Designing a minibinder against a Marinomonas signal transduction protein

The target is a signal transduction protein from an unclassified Marinomonas, possibly a single domain of it.

Target sequence: MKVSKLMSEDLVTVLMDDELDMIKAIFDTKKFHHLLVVDEKCSKLYGVLSDRDLLKALNPKVFSKVATHDDLACLNIKVHQIMTRKPIVLNEDDLLAKAIALFNEFNLSCLPVLNHEGRPVGILSWRDIIKAMAAA

Starting binder: MSKFDKIQEEYYRLKARAENFTVEELRALVAYYQALAKAEKDIQIRMLLTRAASYFIYASLKQEREDRERRGEGGGNN

Folding the sequences together gives this model.
């Protein structure tokens, strides 16, 4: 089974110079776990950013009424400062077995999927694999 | 000019004026881009449309926060 049959094509993307304030807003309003960091033409993948990466970068006091100005400074951090660079990726023609092997070997939470031109076309998570297994 | 480039140009023109929009107008832009993204088959174009929707979600929350701060200060009339 090709990963292109299982992957999510609903890609949420951001740019390298976007700030964490924007990233926080995106994660707060949708149940996404990963964002793709792309160029302005959506033709090149620079990295990935997880909700876990965001939480590690945020001061916990940002979520409280007692947050100081210094506590909120983390919201000005740029995406490229915390993203995973050179993420491990799949090709759209790769098989599910390769995806499972990569997830197991590298402790990954997601795998971006690229076409032959290197453009992002999907994202695969363990949830996508489990859903496909449960539907079989 | 490609369909992608036309959409990107429109998005950047609207983005440049985001601070001039009301919260209601920003939410309308969210709905506009979300509807376009749902109908779009080209993955690259859909990514652009989804990113535009995400930006206007952020802009609406930011404007809403600023409106509340302004109303609270104005309402207090110190």
């Amino acid at each position: 089974m090709k990963v292109s049959k299982l992957m999510s094509e609903d890609l949420v993307t951001v740019l390298m110079d976007d700030e964490l304030d924007m990233i926080k807003a995106i994660f707060d309003t949708k149940k996404f776990h990963h964002l793709l960091v792309v160029d302005e033409k959506c033709s090149k993948l620079y990295g990935v950013l997880s909700d876990r990466d965001l939480l590690k970068a945020l001061n916990p006091k940002v979520f409280s009424k007692v947050a100081t100005h210094d506590d909120l400074a983390c919201l000005n951090i740029k995406v490229h400062q915390i993203m995973t660079r050179k993420p491990i990726v799949l090709n759209e023609d790769d098989l599910l077995a390769k995806a499972i092997a990569l997830f197991n070997e590298f402790n990954l939470s997601c795998l971006p999927v690229l076409n032959h031109e290197g453009r992002p076309v999907g994202i695969l998570s363990w949830r996508d694999i489990i859903k496909a297994m449960a539907a079989a | 000019m490609s369909k992608f480039d036309k959409i990107q140009e429109e998005y950047y023109r609207l983005k440049a004026r985001a601070e001039n929009f009301t919260v209601e107008e920003l939410r309308a832009l969210v709905a506009y881009y979300q509807a376009l993204a749902k109908a779009e088959k080209d993955i690259q174009i859909r990514m652009l449309l989804t990113r535009a929707a995400s930006y206007f979600i952020y802009a609406s929350l930011k404007q809403e926060r600023e409106d509340r701060e302004r109303r609270g200060e104005g309402g207090g009339n110190n």

Every structure and binding effect described here is computed, not measured.

1. What happens when the starting binder, our first baseline, takes I43A and Y58A? Predicted affinity falls sharply. In helix 3, I43 rests on target V121, and Y58 covers target D21, M22 and A25. With both cut to alanine, no reliable binding position emerges, perhaps because too much contact surface is gone.

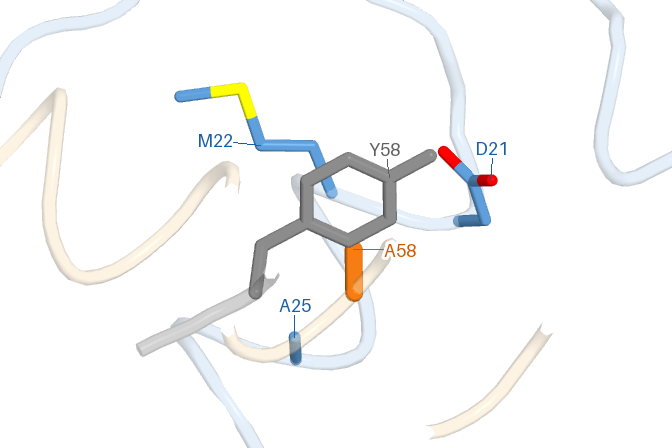
Y58A beside target D21, M22 and A25, with the old side chain gray, the new one orange and target residues blue, as in all close-ups. The close-ups each come from a single predicted structure, whose polar contacts are dashed; the text follows the consensus of the predictions, so the two can differ.

2. How do T50W and S54D fare in helix 3? Computed binding goes up, and this candidate becomes the baseline. T50 lay against target V12, whereas tryptophan only grazes D10 and K30. Aspartate keeps the serine's contact with target I26 and adds a salt bridge to K30, a plausible source of the gain.

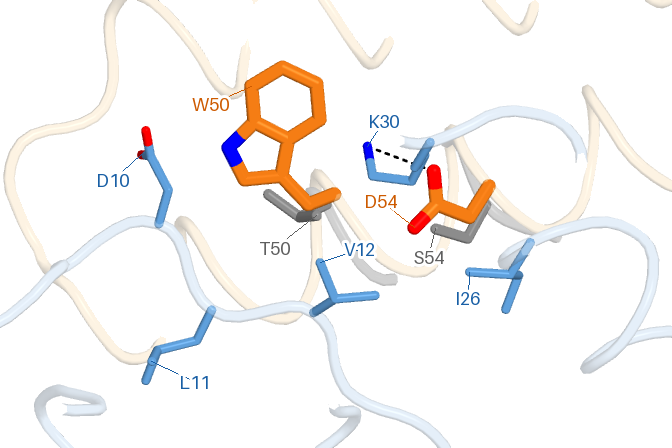
S54D and T50W with target D10, L11, V12, I26 and K30.

3. What about M47H and I57H in the same helix? They are expected to reduce affinity greatly, so the baseline stays. M47 fits among target L11, T13, C42 and P120, but histidine reaches only L11 and C42. H57 stays on target T29 and adds a hydrogen bond. A flexible, nonpolar chain probably fills the patch around position 47 better than a rigid, polar ring.

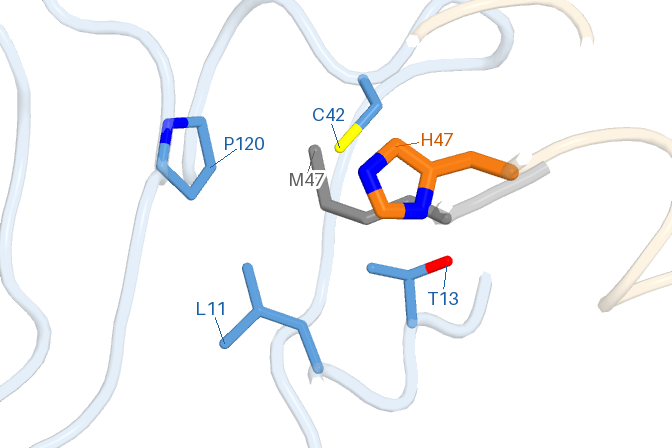
M47H with target L11, T13, C42 and P120.

4. Where do R46Q and L48V, also in helix 3, leave us? Predicted affinity is about unchanged, and neither is kept. Glutamine gives up the arginine's salt bridge to target E9. L48 only brushed target C42, while valine settles against K41. Either the bridge matters little or other contacts make up for it.

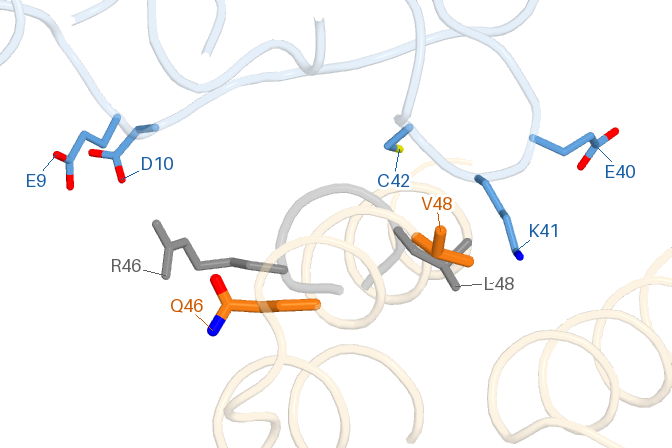
L48V and R46Q with target E9, D10, E40, K41 and C42.

5. What follows from R51D and D54T in helix 3? By the model, this candidate is far less likely to bind, and it is dropped. R51 touched target L15 and hydrogen-bonded to the E40 backbone, while D54 paired with target K30. The candidate has no dependable placement. Aspartate cannot donate the arginine's hydrogen bond and threonine has no charge, so either could be responsible.

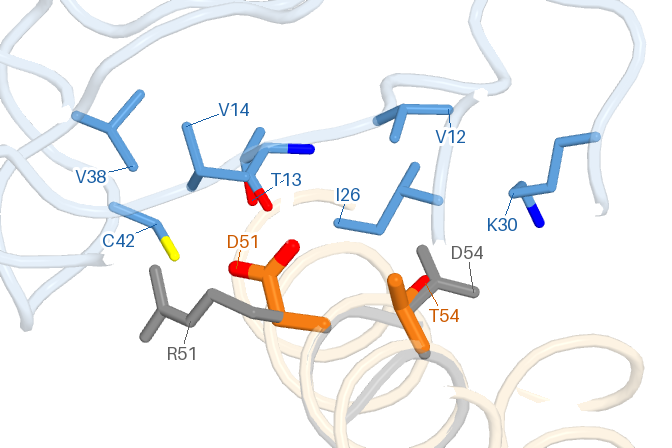
R51D and D54T laid onto the earlier design's pose, with target V12, T13, V14, I26, K30, V38 and C42.

6. Suppose we make Y12L in helix 1 and Q44A in helix 3? The pair is expected to hurt binding, and the baseline holds. Y12 only skimmed target L15 and E40, and leucine makes no lasting contact. Q44 lay on target C42 and hydrogen-bonded to R119 and the K41 backbone. Alanine hardly reaches these residues, which seems the greater loss.

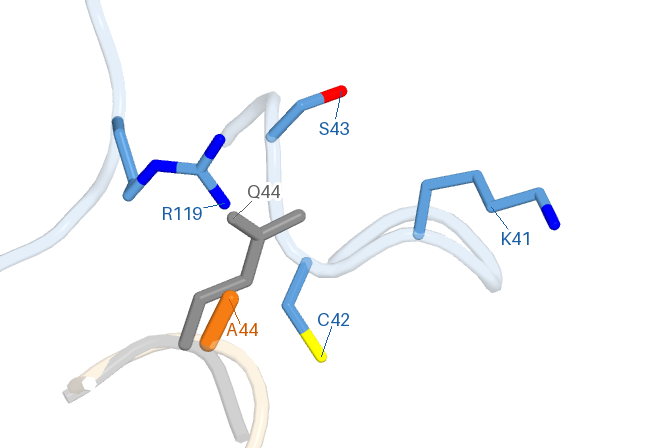
Q44A with target K41, C42, S43 and R119.

7. How does the binder respond to I43T and Q44E? Computed binding goes down steeply, and both are discarded. I43 sat against target E9 and V121, while threonine makes only glancing contact with P120 and V121. Glutamate forms a salt bridge with target R119 but cannot donate a hydrogen bond to the K41 backbone. The new charge pair apparently fails to repay the lost packing and bonding.

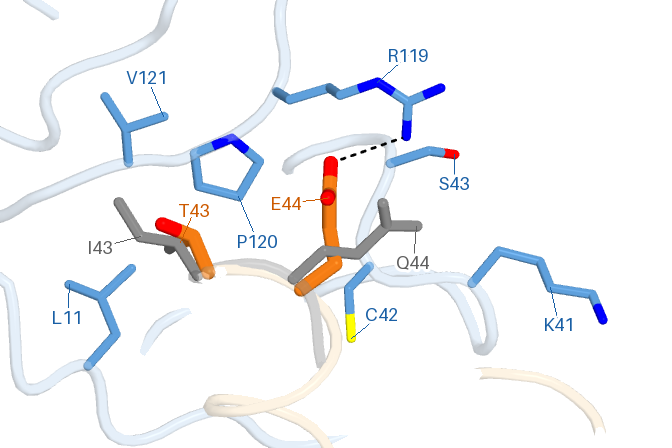
Q44E and I43T with target L11, K41, C42, S43, R119, P120 and V121.

8. And Q8R in helix 1 together with Q44M? Predicted affinity falls, leaving the baseline in place. Q8 hydrogen-bonded to target K41 and the E40 backbone; arginine trades those bonds for a salt bridge with E40. Methionine leans on target K41 without the hydrogen bonds of Q44. The binder's D5 also loses its salt bridge to K41, so the cost may be shared.

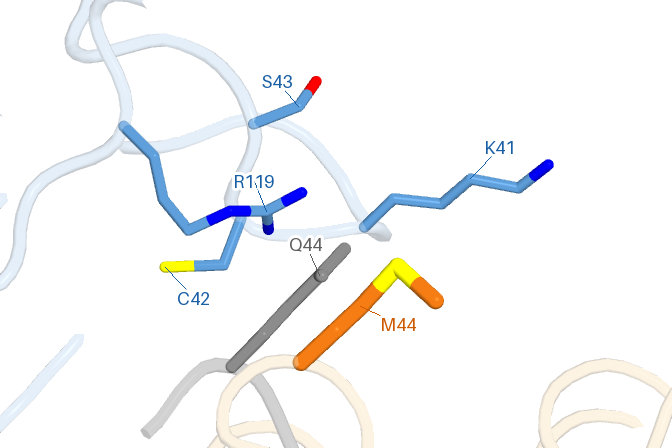
Q44M with target K41, C42, S43 and R119.

9. What do Y12Q and Y58F do? They are expected to reduce affinity and are not kept. Q12 loses the tyrosine's light touch on the target. F58 still covers target D21, M22 and A25, but has no hydroxyl to hydrogen-bond with D21. That bond may matter, though the effects of the replacements cannot be separated.

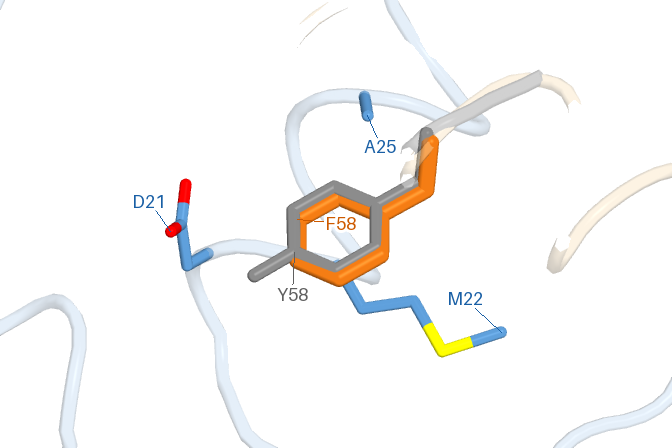
Y58F with target D21, M22 and A25.

10. What if Y12Q comes with R46K instead? Computed binding drops a long way, and the baseline stands. Q12 again has no stable contact. Lysine keeps the positive charge yet loses the salt bridge to target E9, merely brushing D10. Since candidate 4 lost that bridge with little effect, these contacts do not explain so large a fall.

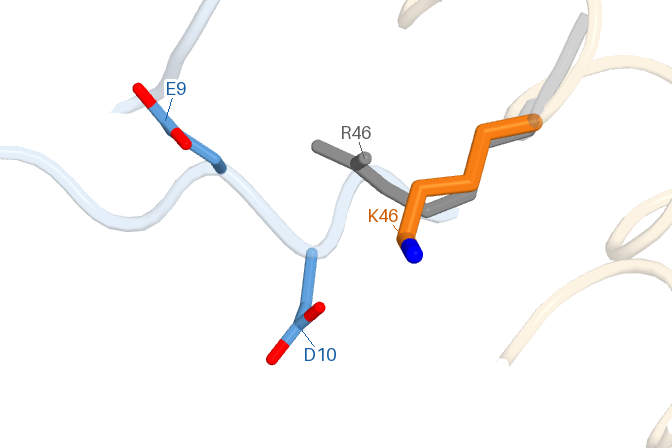
R46K with target E9 and D10.

11. What comes of Y32K and Q34E in helix 2? They are expected to enhance affinity, and both enter the baseline. Neither position holds a contact with the target before or after, so the interface offers no explanation. An effect on the binder's own fold or overall surface is possible.

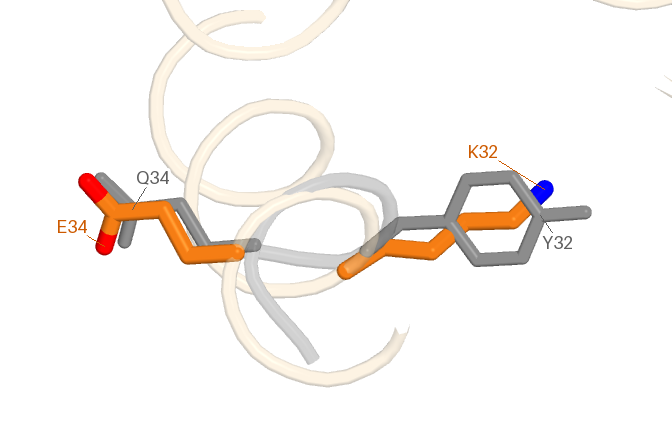
Y32K and Q34E, with no target residue close enough to draw.

12. How about F4Y in helix 1 with D54E? Predicted affinity falls heavily, and the candidate is set aside. F4 rested on target K41 and C42; tyrosine keeps K41, leaves C42 and hydrogen-bonds to the E40 backbone. E54 retains both the contact with target I26 and the salt bridge to K30. The longer acid might fit less comfortably, but the contacts say little about why the loss is so large.

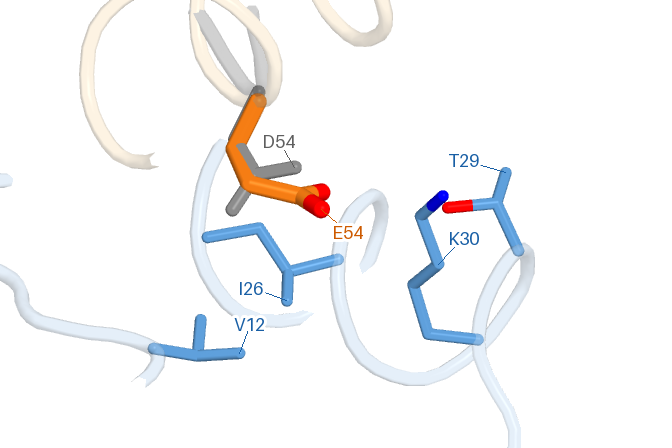
D54E with target V12, I26, T29 and K30.

13. What is the effect of W50T along with G74P, in a loop near the binder's end? The model finds this candidate more likely to bind, making it the baseline. Tryptophan and the restored threonine both only skim target L11 and K30, and position 74 stays off the interface. Contacts do not account for the gain, though the result suggests the earlier improvement did not need tryptophan.

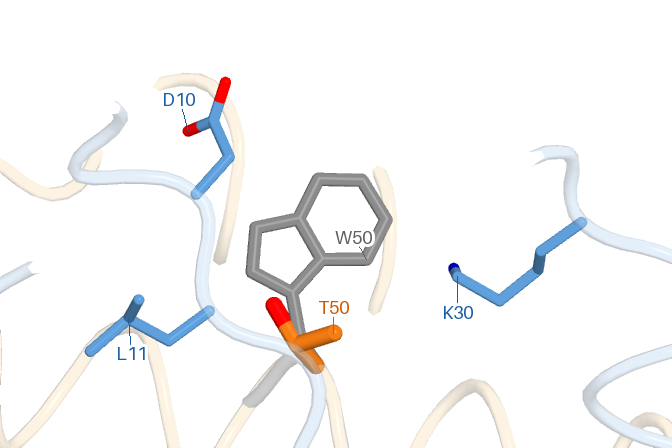
W50T with target D10, L11 and K30.

14. What happens with R46N and Y58N? These are expected to hurt binding badly, so neither is adopted. N46 loses the arginine's salt bridge and backbone hydrogen bond to target E9. N58 still touches target M22 and A25 but lets go of D21, and the binder's Y55 slips off M22. Losing the aromatic ring may loosen this whole end of the interface.

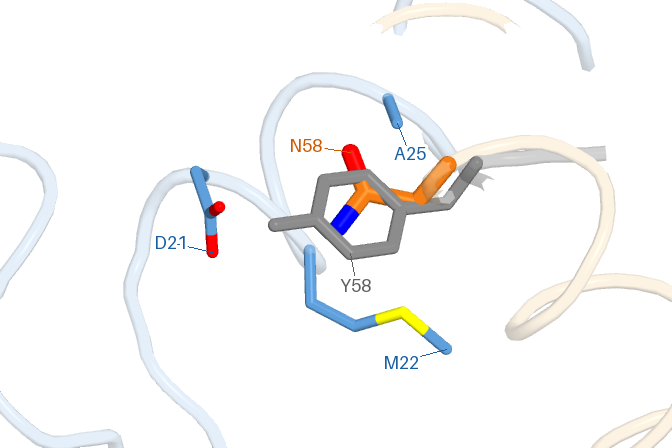
Y58N with target D21, M22 and A25.

15. How do F4Y and Q8R behave together? Computed binding goes down, and we keep the baseline. Y4 again exchanges target C42 for a hydrogen bond to the E40 backbone. R8 forms a salt bridge with target E40 in place of the glutamine's hydrogen bonds, and the binder's Q44 comes away from C42. Reduced packing on C42 may outweigh the new polar contacts.

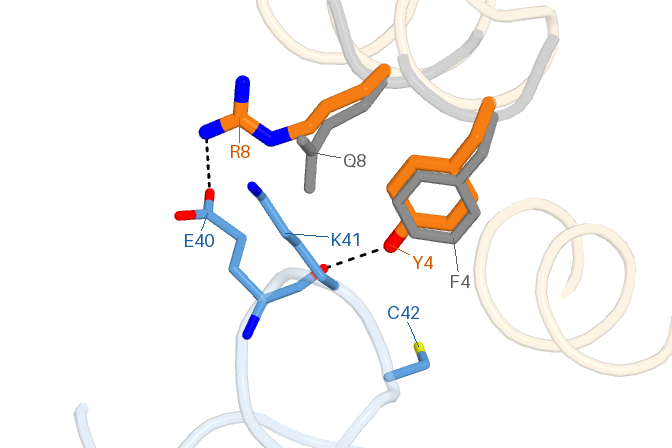
F4Y and Q8R with target E40, K41 and C42.

16. What about Q8I and Y12H in helix 1? Predicted affinity holds roughly level, and the baseline is retained. Isoleucine lies against target E40 without the hydrogen bonds of Q8. Histidine only grazes E40, to which Y12 is hydrogen-bonded in this baseline. These bonds therefore look dispensable, or replaceable by packing.

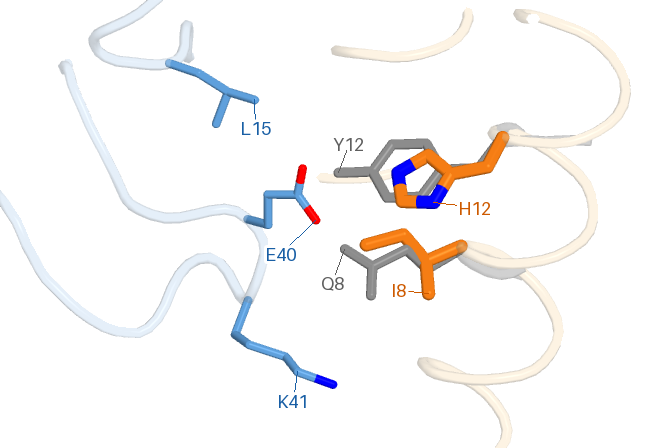
Q8I and Y12H with target L15, E40 and K41.

The best design is candidate 13, which carries Y32K, Q34E, S54D and G74P. Its predicted affinity is far above that of the start, and its interface is modelled with confidence.

Final binder: MSKFDKIQEEYYRLKARAENFTVEELRALVAKYEALAKAEKDIQIRMLLTRAADYFIYASLKQEREDRERRGEPGGNN

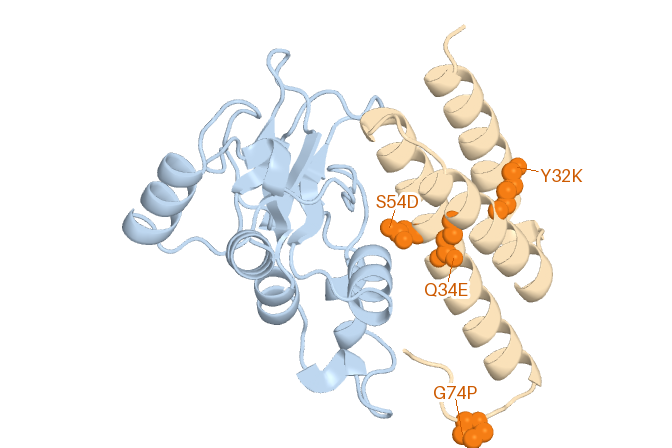
The final complex, with the target pale blue, the binder pale orange and side chains that differ from the start as orange spheres.

What, then, does this target want? The predictions favor a helix 3 with nonpolar side chains at I43, against target V121, and M47, among target L11, T13, C42 and P120. They favor glutamine at 44 near target C42 and R119, arginine at 51 reaching the target E40 backbone, and a short acid at 54 facing target K30. Further along, the binder's Y55 and I57 rest on target M22 and T29, while Y58 supplies a ring over M22 and A25 and a hydroxyl for D21. In helix 1, F4 sits on target K41 and C42, and D5 pairs with K41. Binder positions 8, 12 and 46 tolerate some replacements, and position 50 needs no bulk.

The computed results argue against shrinking the side chains at 43 and 58, putting polar ones at 43 or 47, reversing the charge at 51, or giving up Q44 or D54. New salt bridges from positions 8 and 44 bring no predicted gain in the candidates tried. Because the replacements come in pairs, each preference for a single position remains an inference.